# Mutating a minibinder against UPF0147 protein DRN81_01640

The target is UPF0147 protein DRN81_01640 from Thermoproteota.

Target sequence: METEEKFKEELDRARQILIKIIRDTSVPRNIRRAATDALAALNEEKRTPGVRASTAISYLNEIINDINMPFSTRSQILMCIGVLEQVKD

Starting binder sequence: SREERIRRLQFRLRNLKDTLGEHARGAAAVERNGPGDVPAVDRLLTDEQRRALEEQYRKFSRELRELQAQ

Predicted starting complex, target first:
Amino acid sequence: METEEKFKEELDRARQILIKIIRDTSVPRNIRRAATDALAALNEEKRTPGVRASTAISYLNEIINDINMPFSTRSQILMCIGVLEQVKD
Amino acid sequence: SREERIRRLQFRLRNLKDTLGEHARGAAAVERNGPGDVPAVDRLLTDEQRRALEEQYRKFSRELRELQAQ
């Protein structure tokens, strides 16, 4: 039974979004740091996909209302959270 | 708890509403002023993003109403 394959598309989609934010130097450092922490949480293989997703969402929720966040970045984060909310095990 | 889920849904719905609202205002400004209105274009969602966020809004709005109606 490969739990990762069940949620592979969702986790990969979320990873792609987070990596794009991390590489975008126009995004403030604290926001890129939260995205880095979220990505690390998604990659913690000792935890279930559901726990990994909820931990990543927690990091993103901490910065979603940051006044310095670009609109396009906020949109990406909302997409990422929406995808991760589908990961329930 | 039910109360914590309600608070999380309200937080989520406010963020979705605000982002969709900014898109709508940007789209209206571009329609009025053209794509040379760079601040308005910067507030545009892609069609994929808009559809996804609208679907999330409908889904979570329904869930919130159900929790509050119990």

Every structure and binding effect described here is predicted by computer rather than measured.

1. The starting binder is the first reference, and its Q49, on helix 2, rests against target M79. How would Q49E change its engagement with the target? It strengthens predicted engagement, and this variant becomes the reference. E49 still touches M79, although binder A52 loses its contact there. On binder helix 1, N15 and L16 gain packing against target L78, and T19 against target S75. E49 forms no salt bridge, so the benefit may come from how the helices settle.

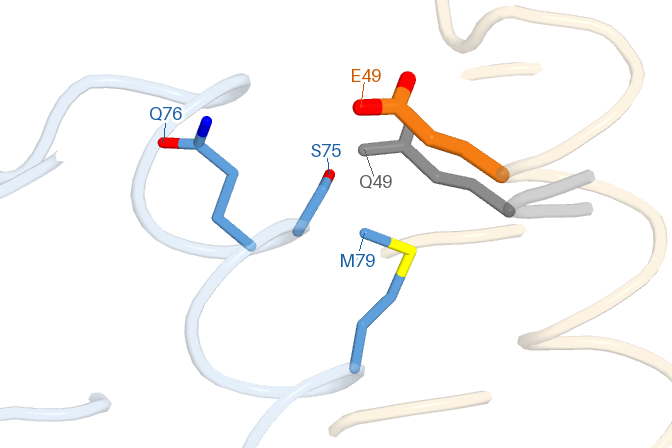
Q49E beside target S75, Q76 and M79, with the old side chain gray, the new one orange and target residues blue. These views use one predicted model apiece and draw its polar contacts as dashes; the text follows the consensus of the predictions, so the two can differ.

2. Binder R12, on helix 1, lies against target I81 and forms a salt bridge with target E85. Does binding rise after R12I? No, predicted binding stays about flat, and the reference is kept. I12 retains the I81 contact, binder R8 takes up a bridge to E85, and binder Q56 gains a hydrogen bond to the backbone of target M79. These may compensate for the lost bridge.

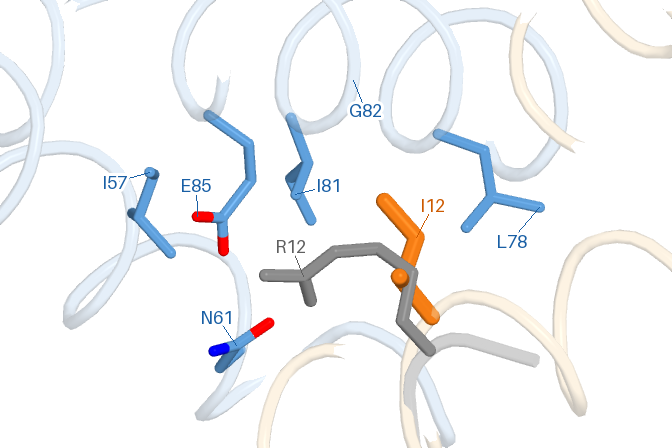
R12I among target residues including I81 and E85.

3. Binder R5 pairs with target E85 while sitting near the like charge of target K88, and R43, in the binder's loop, touches target S72. What consequence does R5Q/R43I have for binding? Predicted binding becomes much weaker. Q5 has no stable partner, and I43 only grazes target F71. Binder V41 also loses F71, and binder D42 loses its hydrogen bonds to the target backbone. Two separate parts of the interface suffer, so either mutation could be responsible.

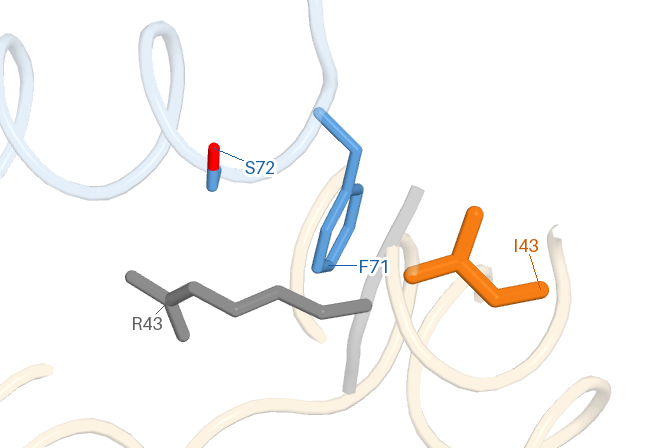
R43I beside target F71 and S72.

4. In the binder's loop, D42 hydrogen-bonds to the backbone of target F71 and S72 and to the S72 side chain. On helix 2, Q56 covers target G82. Does D42S/Q56W favor or disfavor binding? It strongly disfavors modelled binding. W56 spreads across target M79, G82 and V83, but S42 hardly reaches F71, and binder V41 and R43 lose their packing. The loosened loop plausibly outweighs anything the tryptophan adds, though neither mutation is tested alone.

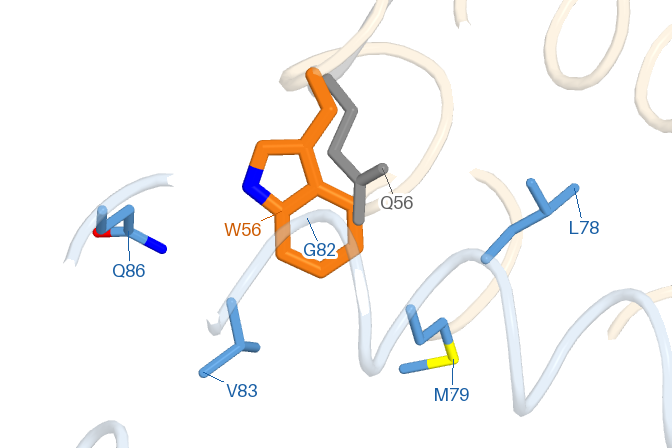
Q56W with target residues including M79, G82 and V83.

5. Binder D42 supplies those loop hydrogen bonds, while R43 leans on target S72. Is it true that D42N/R43L binds less tightly than the reference? It is true: the variant is predicted to bind far less tightly. L43 finds target F71, but N42 makes no lasting contact, and binder N15, T19 and V41 each lose packing. Asparagine resembles aspartate in shape but lacks its charge, which may matter for accepting these hydrogen bonds. The leucine could also share the blame.

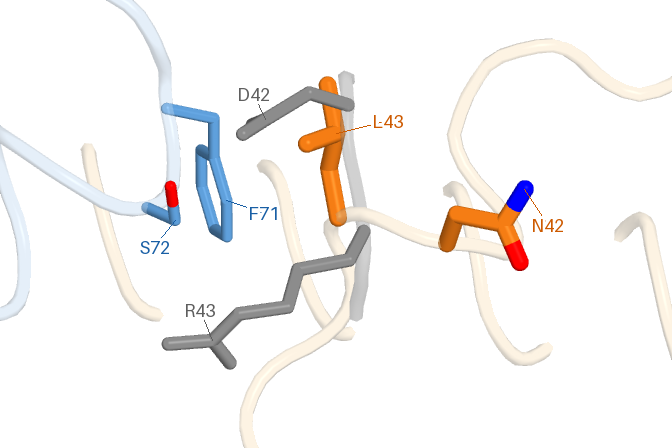
D42N/R43L near target F71 and S72, with the old binder overlaid on the new pose.

6. Binder H23 only brushes target F71, whereas L53, on helix 2, sits against target L78 and M79. What happens to binding with H23I/L53D? Predicted binding gets much weaker. The variant cannot be placed reliably on the target, so its contacts are unknown. Pressing a charged aspartate against two hydrophobic side chains is a likely cost, although the effect of I23 cannot be separated out.

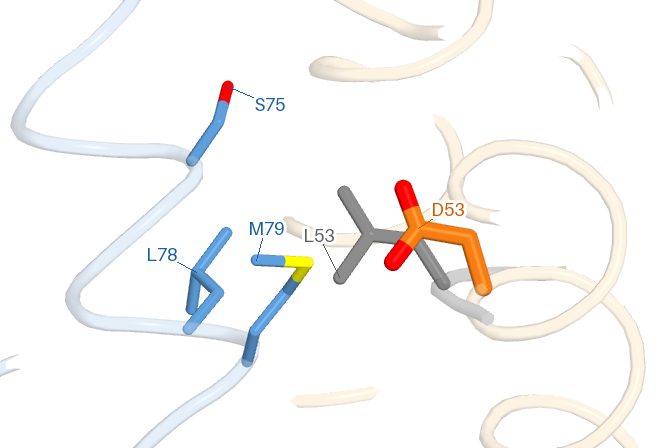
L53D near target S75, L78 and M79, with the variant overlaid on the earlier pose.

7. V41, in the binder's loop, packs against target F71. How would V41A change engagement with the target? It weakens predicted engagement. A41 keeps no steady contact, and binder D42 loses its hydrogen bonds to target F71 and S72 despite being unchanged itself. This single mutation suggests that valine's bulk both covers the aromatic side chain and holds the neighboring aspartate in position.

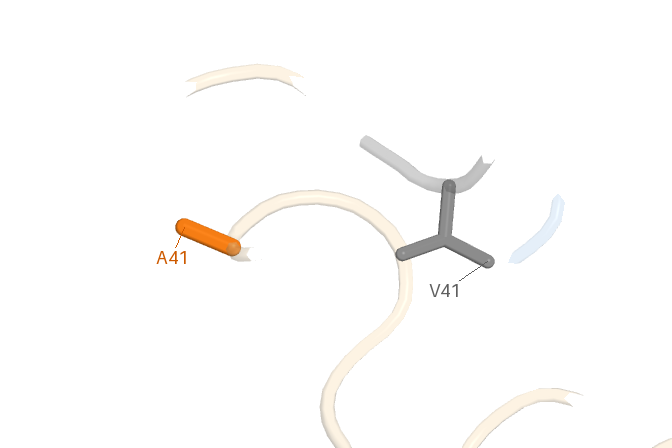
V41A with the old binder overlaid on the new pose and no target residue near enough to draw.

8. Binder T19, on helix 1, nestles among target F71, S75 and L78. Does binding rise after T19K? No, computed binding falls sharply, and no dependable bound arrangement emerges. A site that accommodates a compact threonine probably has too little room for lysine, and these neighbors offer no opposite charge to balance it.

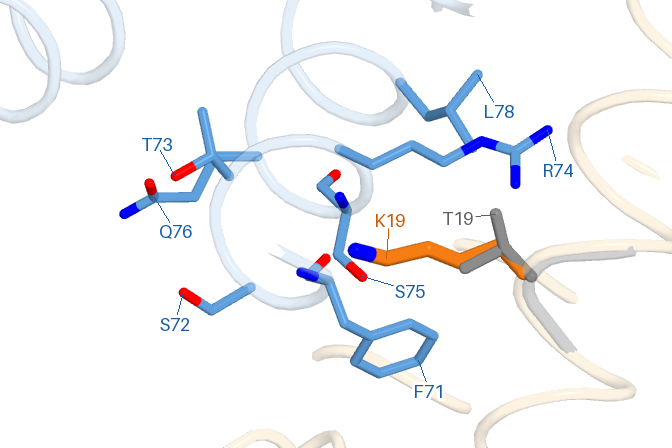
T19K near target F71, R74, S75 and L78, with the variant overlaid on the earlier pose.

9. Binder F11 lies against target N61 and I64, and the adjacent R12 contacts target I81 and E85. What consequence does F11S/R12K have for binding? Binding is expected to become far weaker, and the binder's placement is uncertain. Lysine preserves the positive charge, and position 12 tolerates isoleucine in trial 2. Losing the broad phenylalanine surface is therefore the likelier cause, though F11S is not isolated.

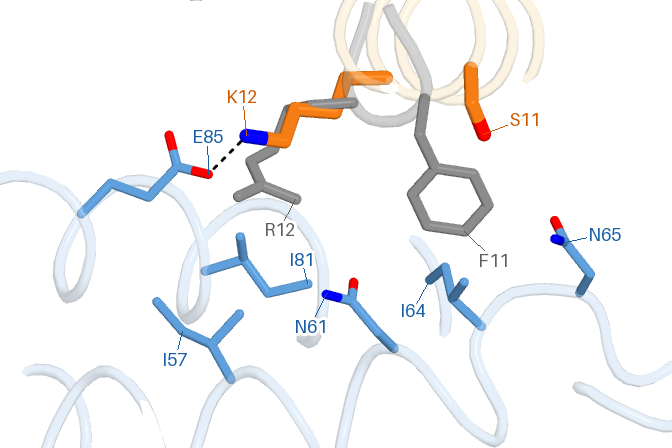
F11S/R12K with target residues including N61, I64, I81 and E85.

10. Binder D42 bonds to target F71 and S72, and binder E49 touches target M79. Does D42E/E49Q favor or disfavor binding? It disfavors binding in the prediction. Q49 still meets M79, but E42 merely skims F71, and binder R5 loses its bridge to target E85. Glutamate keeps the charge at position 42 but may be too long for the loop's geometry. E49Q also undoes the favorable mutation of trial 1, which could itself account for the decline.

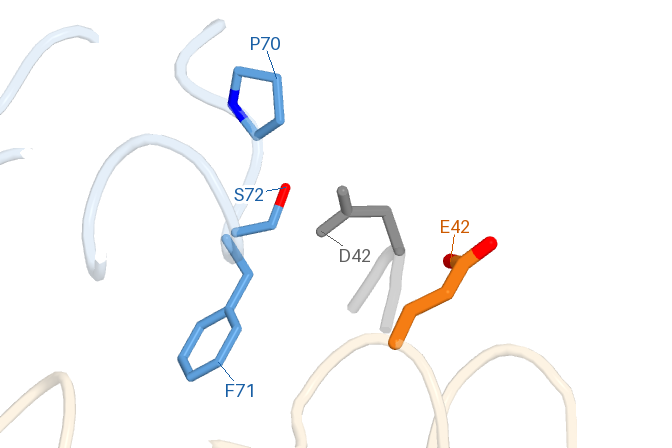
D42E beside target P70, F71 and S72.

11. Binder D18, on helix 1, has only marginal contact with target R74, while binder R43 rests on target S72. Is it true that D18W/R43Y binds less tightly than the reference? It is true, by a wide predicted margin. With no trustworthy pose, contacts cannot explain the result. Two bulky aromatic groups might crowd the interface, and removing D18 might sacrifice a weak attraction to R74.

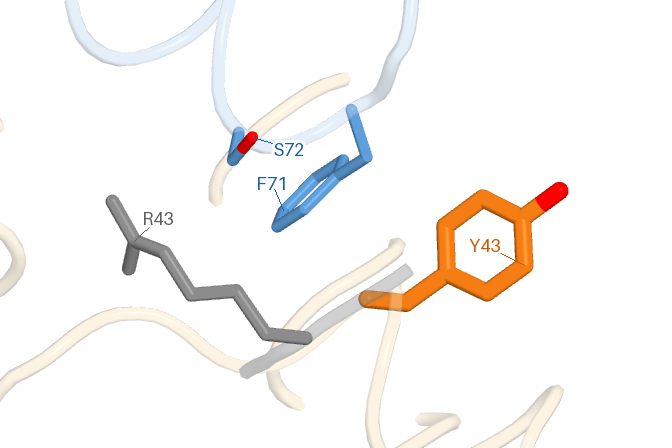
R43Y near target F71 and S72, with the variant overlaid on the earlier pose.

12. Binder E49 sits against the hydrophobic side chain of target M79. What happens to binding with E49M? Modelled binding gets weaker. M49 reaches target S75 and Q76 as well as M79, but binder T19 loses S75, V41 loses target F71, and D42 loses its bond to the F71 backbone. The extra local packing seems to come at the expense of the fit around the loop.

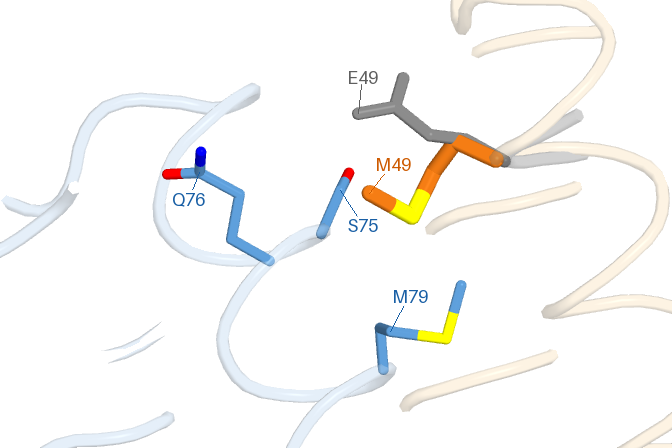
E49M beside target S75, Q76 and M79.

13. Binder R5 forms a salt bridge with target E85, and E48, on helix 2, scarcely reaches target R13. How would R5M/E48F change engagement with the target? It greatly weakens predicted engagement. F48 settles against target M79, but M5 finds no steady partner, and binder N15, T19 and V41 lose packing. As in trial 3, removing R5 accompanies a large loss. That suggests a useful salt bridge, but both trials include a second mutation.

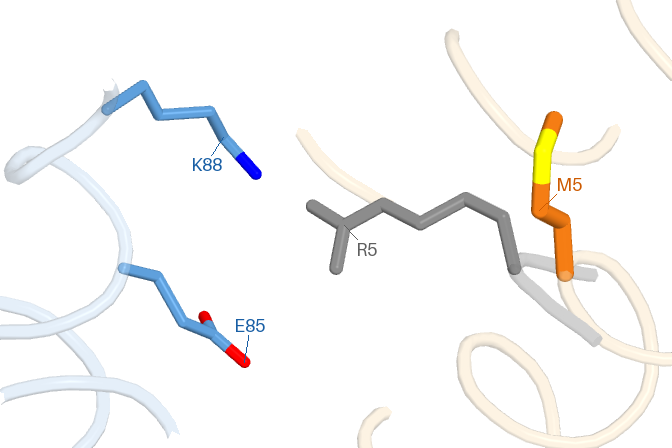
R5M beside target E85 and K88.

14. Binder R43 contacts target S72, and A52, on helix 2, lightly touches target M79. Does binding rise after R43D/A52S? No, predicted binding drops steeply, leaving no reliable structure to inspect. A second negative charge beside binder D42 could disturb the loop, while serine may suit both the helix and the nearby methionine less well than alanine does.

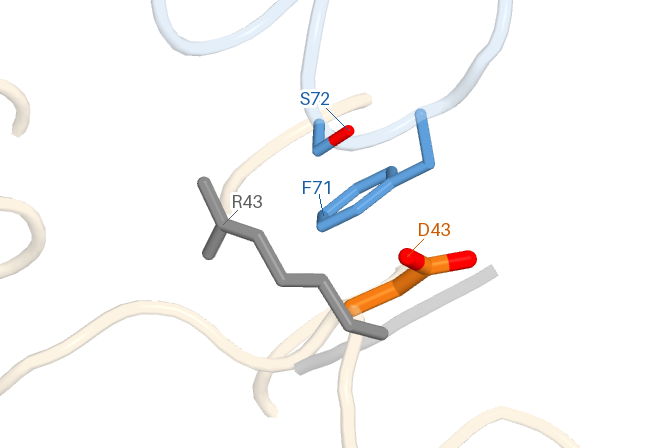
R43D beside target F71 and S72.

15. In the binder's loop, D42 hydrogen-bonds to target F71 and S72, and L45 presses against F71. What consequence does D42T/L45M have for binding? Computed binding becomes much weaker, and the bound position is unresolved. Neutral, branched threonine probably cannot reproduce the aspartate's bonds, consistent with the other replacements at position 42. The more flexible methionine may contribute too.

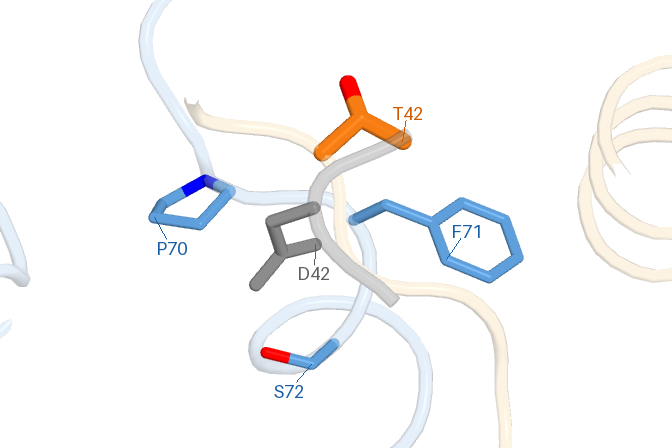
D42T beside target P70, F71 and S72.

16. Binder R12 touches target I81 and pairs with target E85, which also contacts F60 on binder helix 2. Does R12L/F60I favor or disfavor binding? It favors predicted binding, and the variant becomes the reference, retaining E49. L12 keeps the I81 contact, while I60 only grazes E85. Binder R5 gains a hydrogen bond to the E85 backbone and packing against target K88, and binder R8 now lies against E85. Leucine may satisfy the hydrophobic I81 while nearby arginines serve the acid. Since R12I is roughly neutral, however, hydrophobicity at position 12 is not a sufficient explanation, and neither mutation earns sole credit.

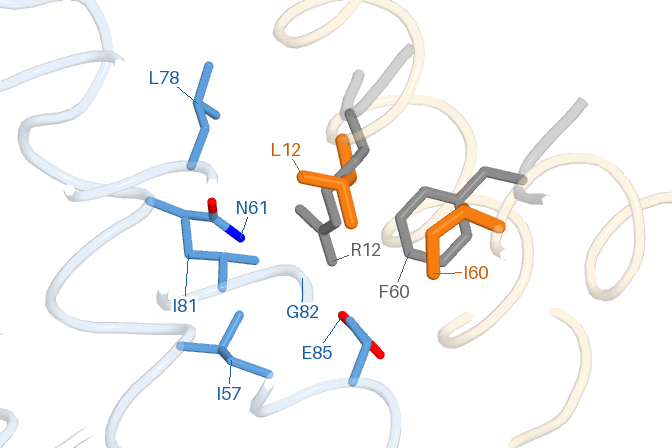
R12L/F60I with target residues including I81, G82 and E85.

17. Binder E22, on helix 1, rests on target F71, and binder I60 makes little contact with target E85. Is it true that E22V/I60F binds less tightly than the reference? It is false: the variant is predicted to bind more tightly and becomes the reference. V22 keeps the F71 contact, and the restored F60 covers target G82 and E85. Binder R8 gains a hydrogen bond to target S54, Q56 gains one to the backbone of target M79, and L53 regains packing against target L78. Valine plausibly suits an aromatic neighbor better than glutamate does, and phenylalanine reaches farther than isoleucine, but their contributions are not separated.

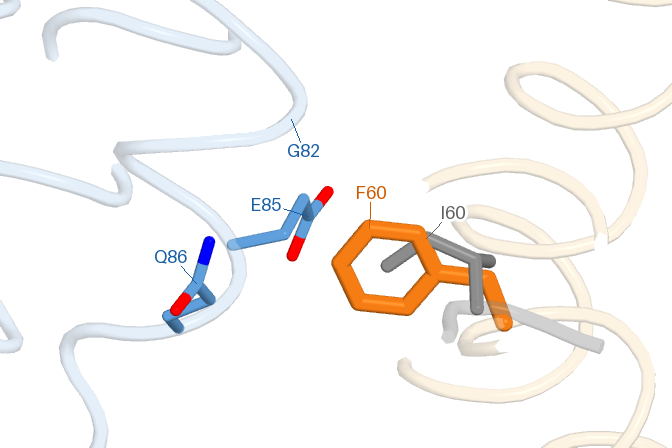
I60F beside target G82, E85 and Q86.

18. Binder N15, on helix 1, hydrogen-bonds to target R74 and touches target L78, while binder D42 holds target F71 and S72. What happens to binding with N15R/D42A? Predicted binding gets far weaker, so the reference stands. R15 contacts target I64 and L78 but brings a positive charge close to R74, and A42 has no stable contact. Charge repulsion and lost hydrogen bonds are both likely costs.

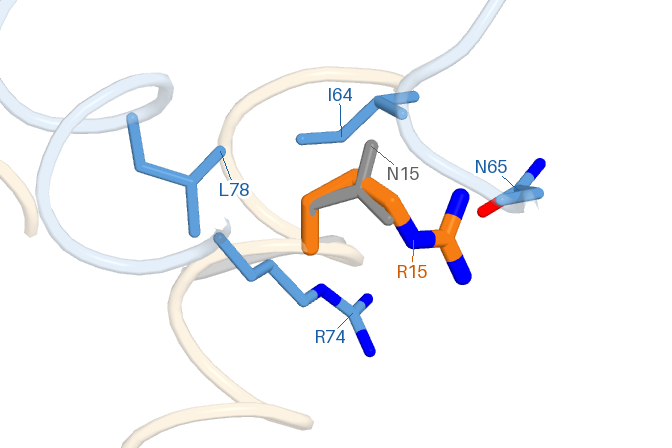
N15R among target I64, N65, R74 and L78.

The best design overall comes from trial 17. It carries R12L/E22V/Q49E relative to the start and is predicted to bind far better, with a confidently modelled interface.

Final binder sequence: SREERIRRLQFLLRNLKDTLGVHARGAAAVERNGPGDVPAVDRLLTDEERRALEEQYRKFSRELRELQAQ

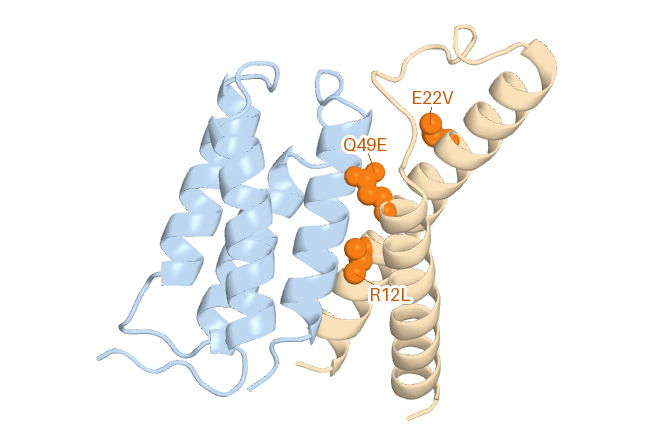
The final complex, with the target pale blue, the binder pale orange and side chains that differ from the start as orange spheres.

The predictions favor a binder that covers the target's hydrophobic side chains with well-fitted partners. Binder T19, V22, V41 and L45 surround target F71, while binder L16 and L53 meet target L78, with L53 also reaching M79. Binder L12 covers target I81. Aromatic side chains suit binder position 11, against target N61 and I64, and position 60, against target G82 and E85. At binder position 49, glutamate fares better than glutamine or methionine.

The favored polar contacts are a short aspartate at binder position 42 for target F71 and S72, a neutral asparagine at 15 for target R74, and arginines at 5 and 8 for target E85. Every variant replacing binder R5, D42 or R43 fares worse, although always with another mutation present.

The single mutations argue most directly against shrinking binder V41, placing lysine at 19 or using methionine at 49. The paired ones also caution against an acid at 53, a small polar residue at 11 and a positive charge at 15. Across these predictions, added packing elsewhere does not pay when the binder's loop loses its hold on target F71 and S72.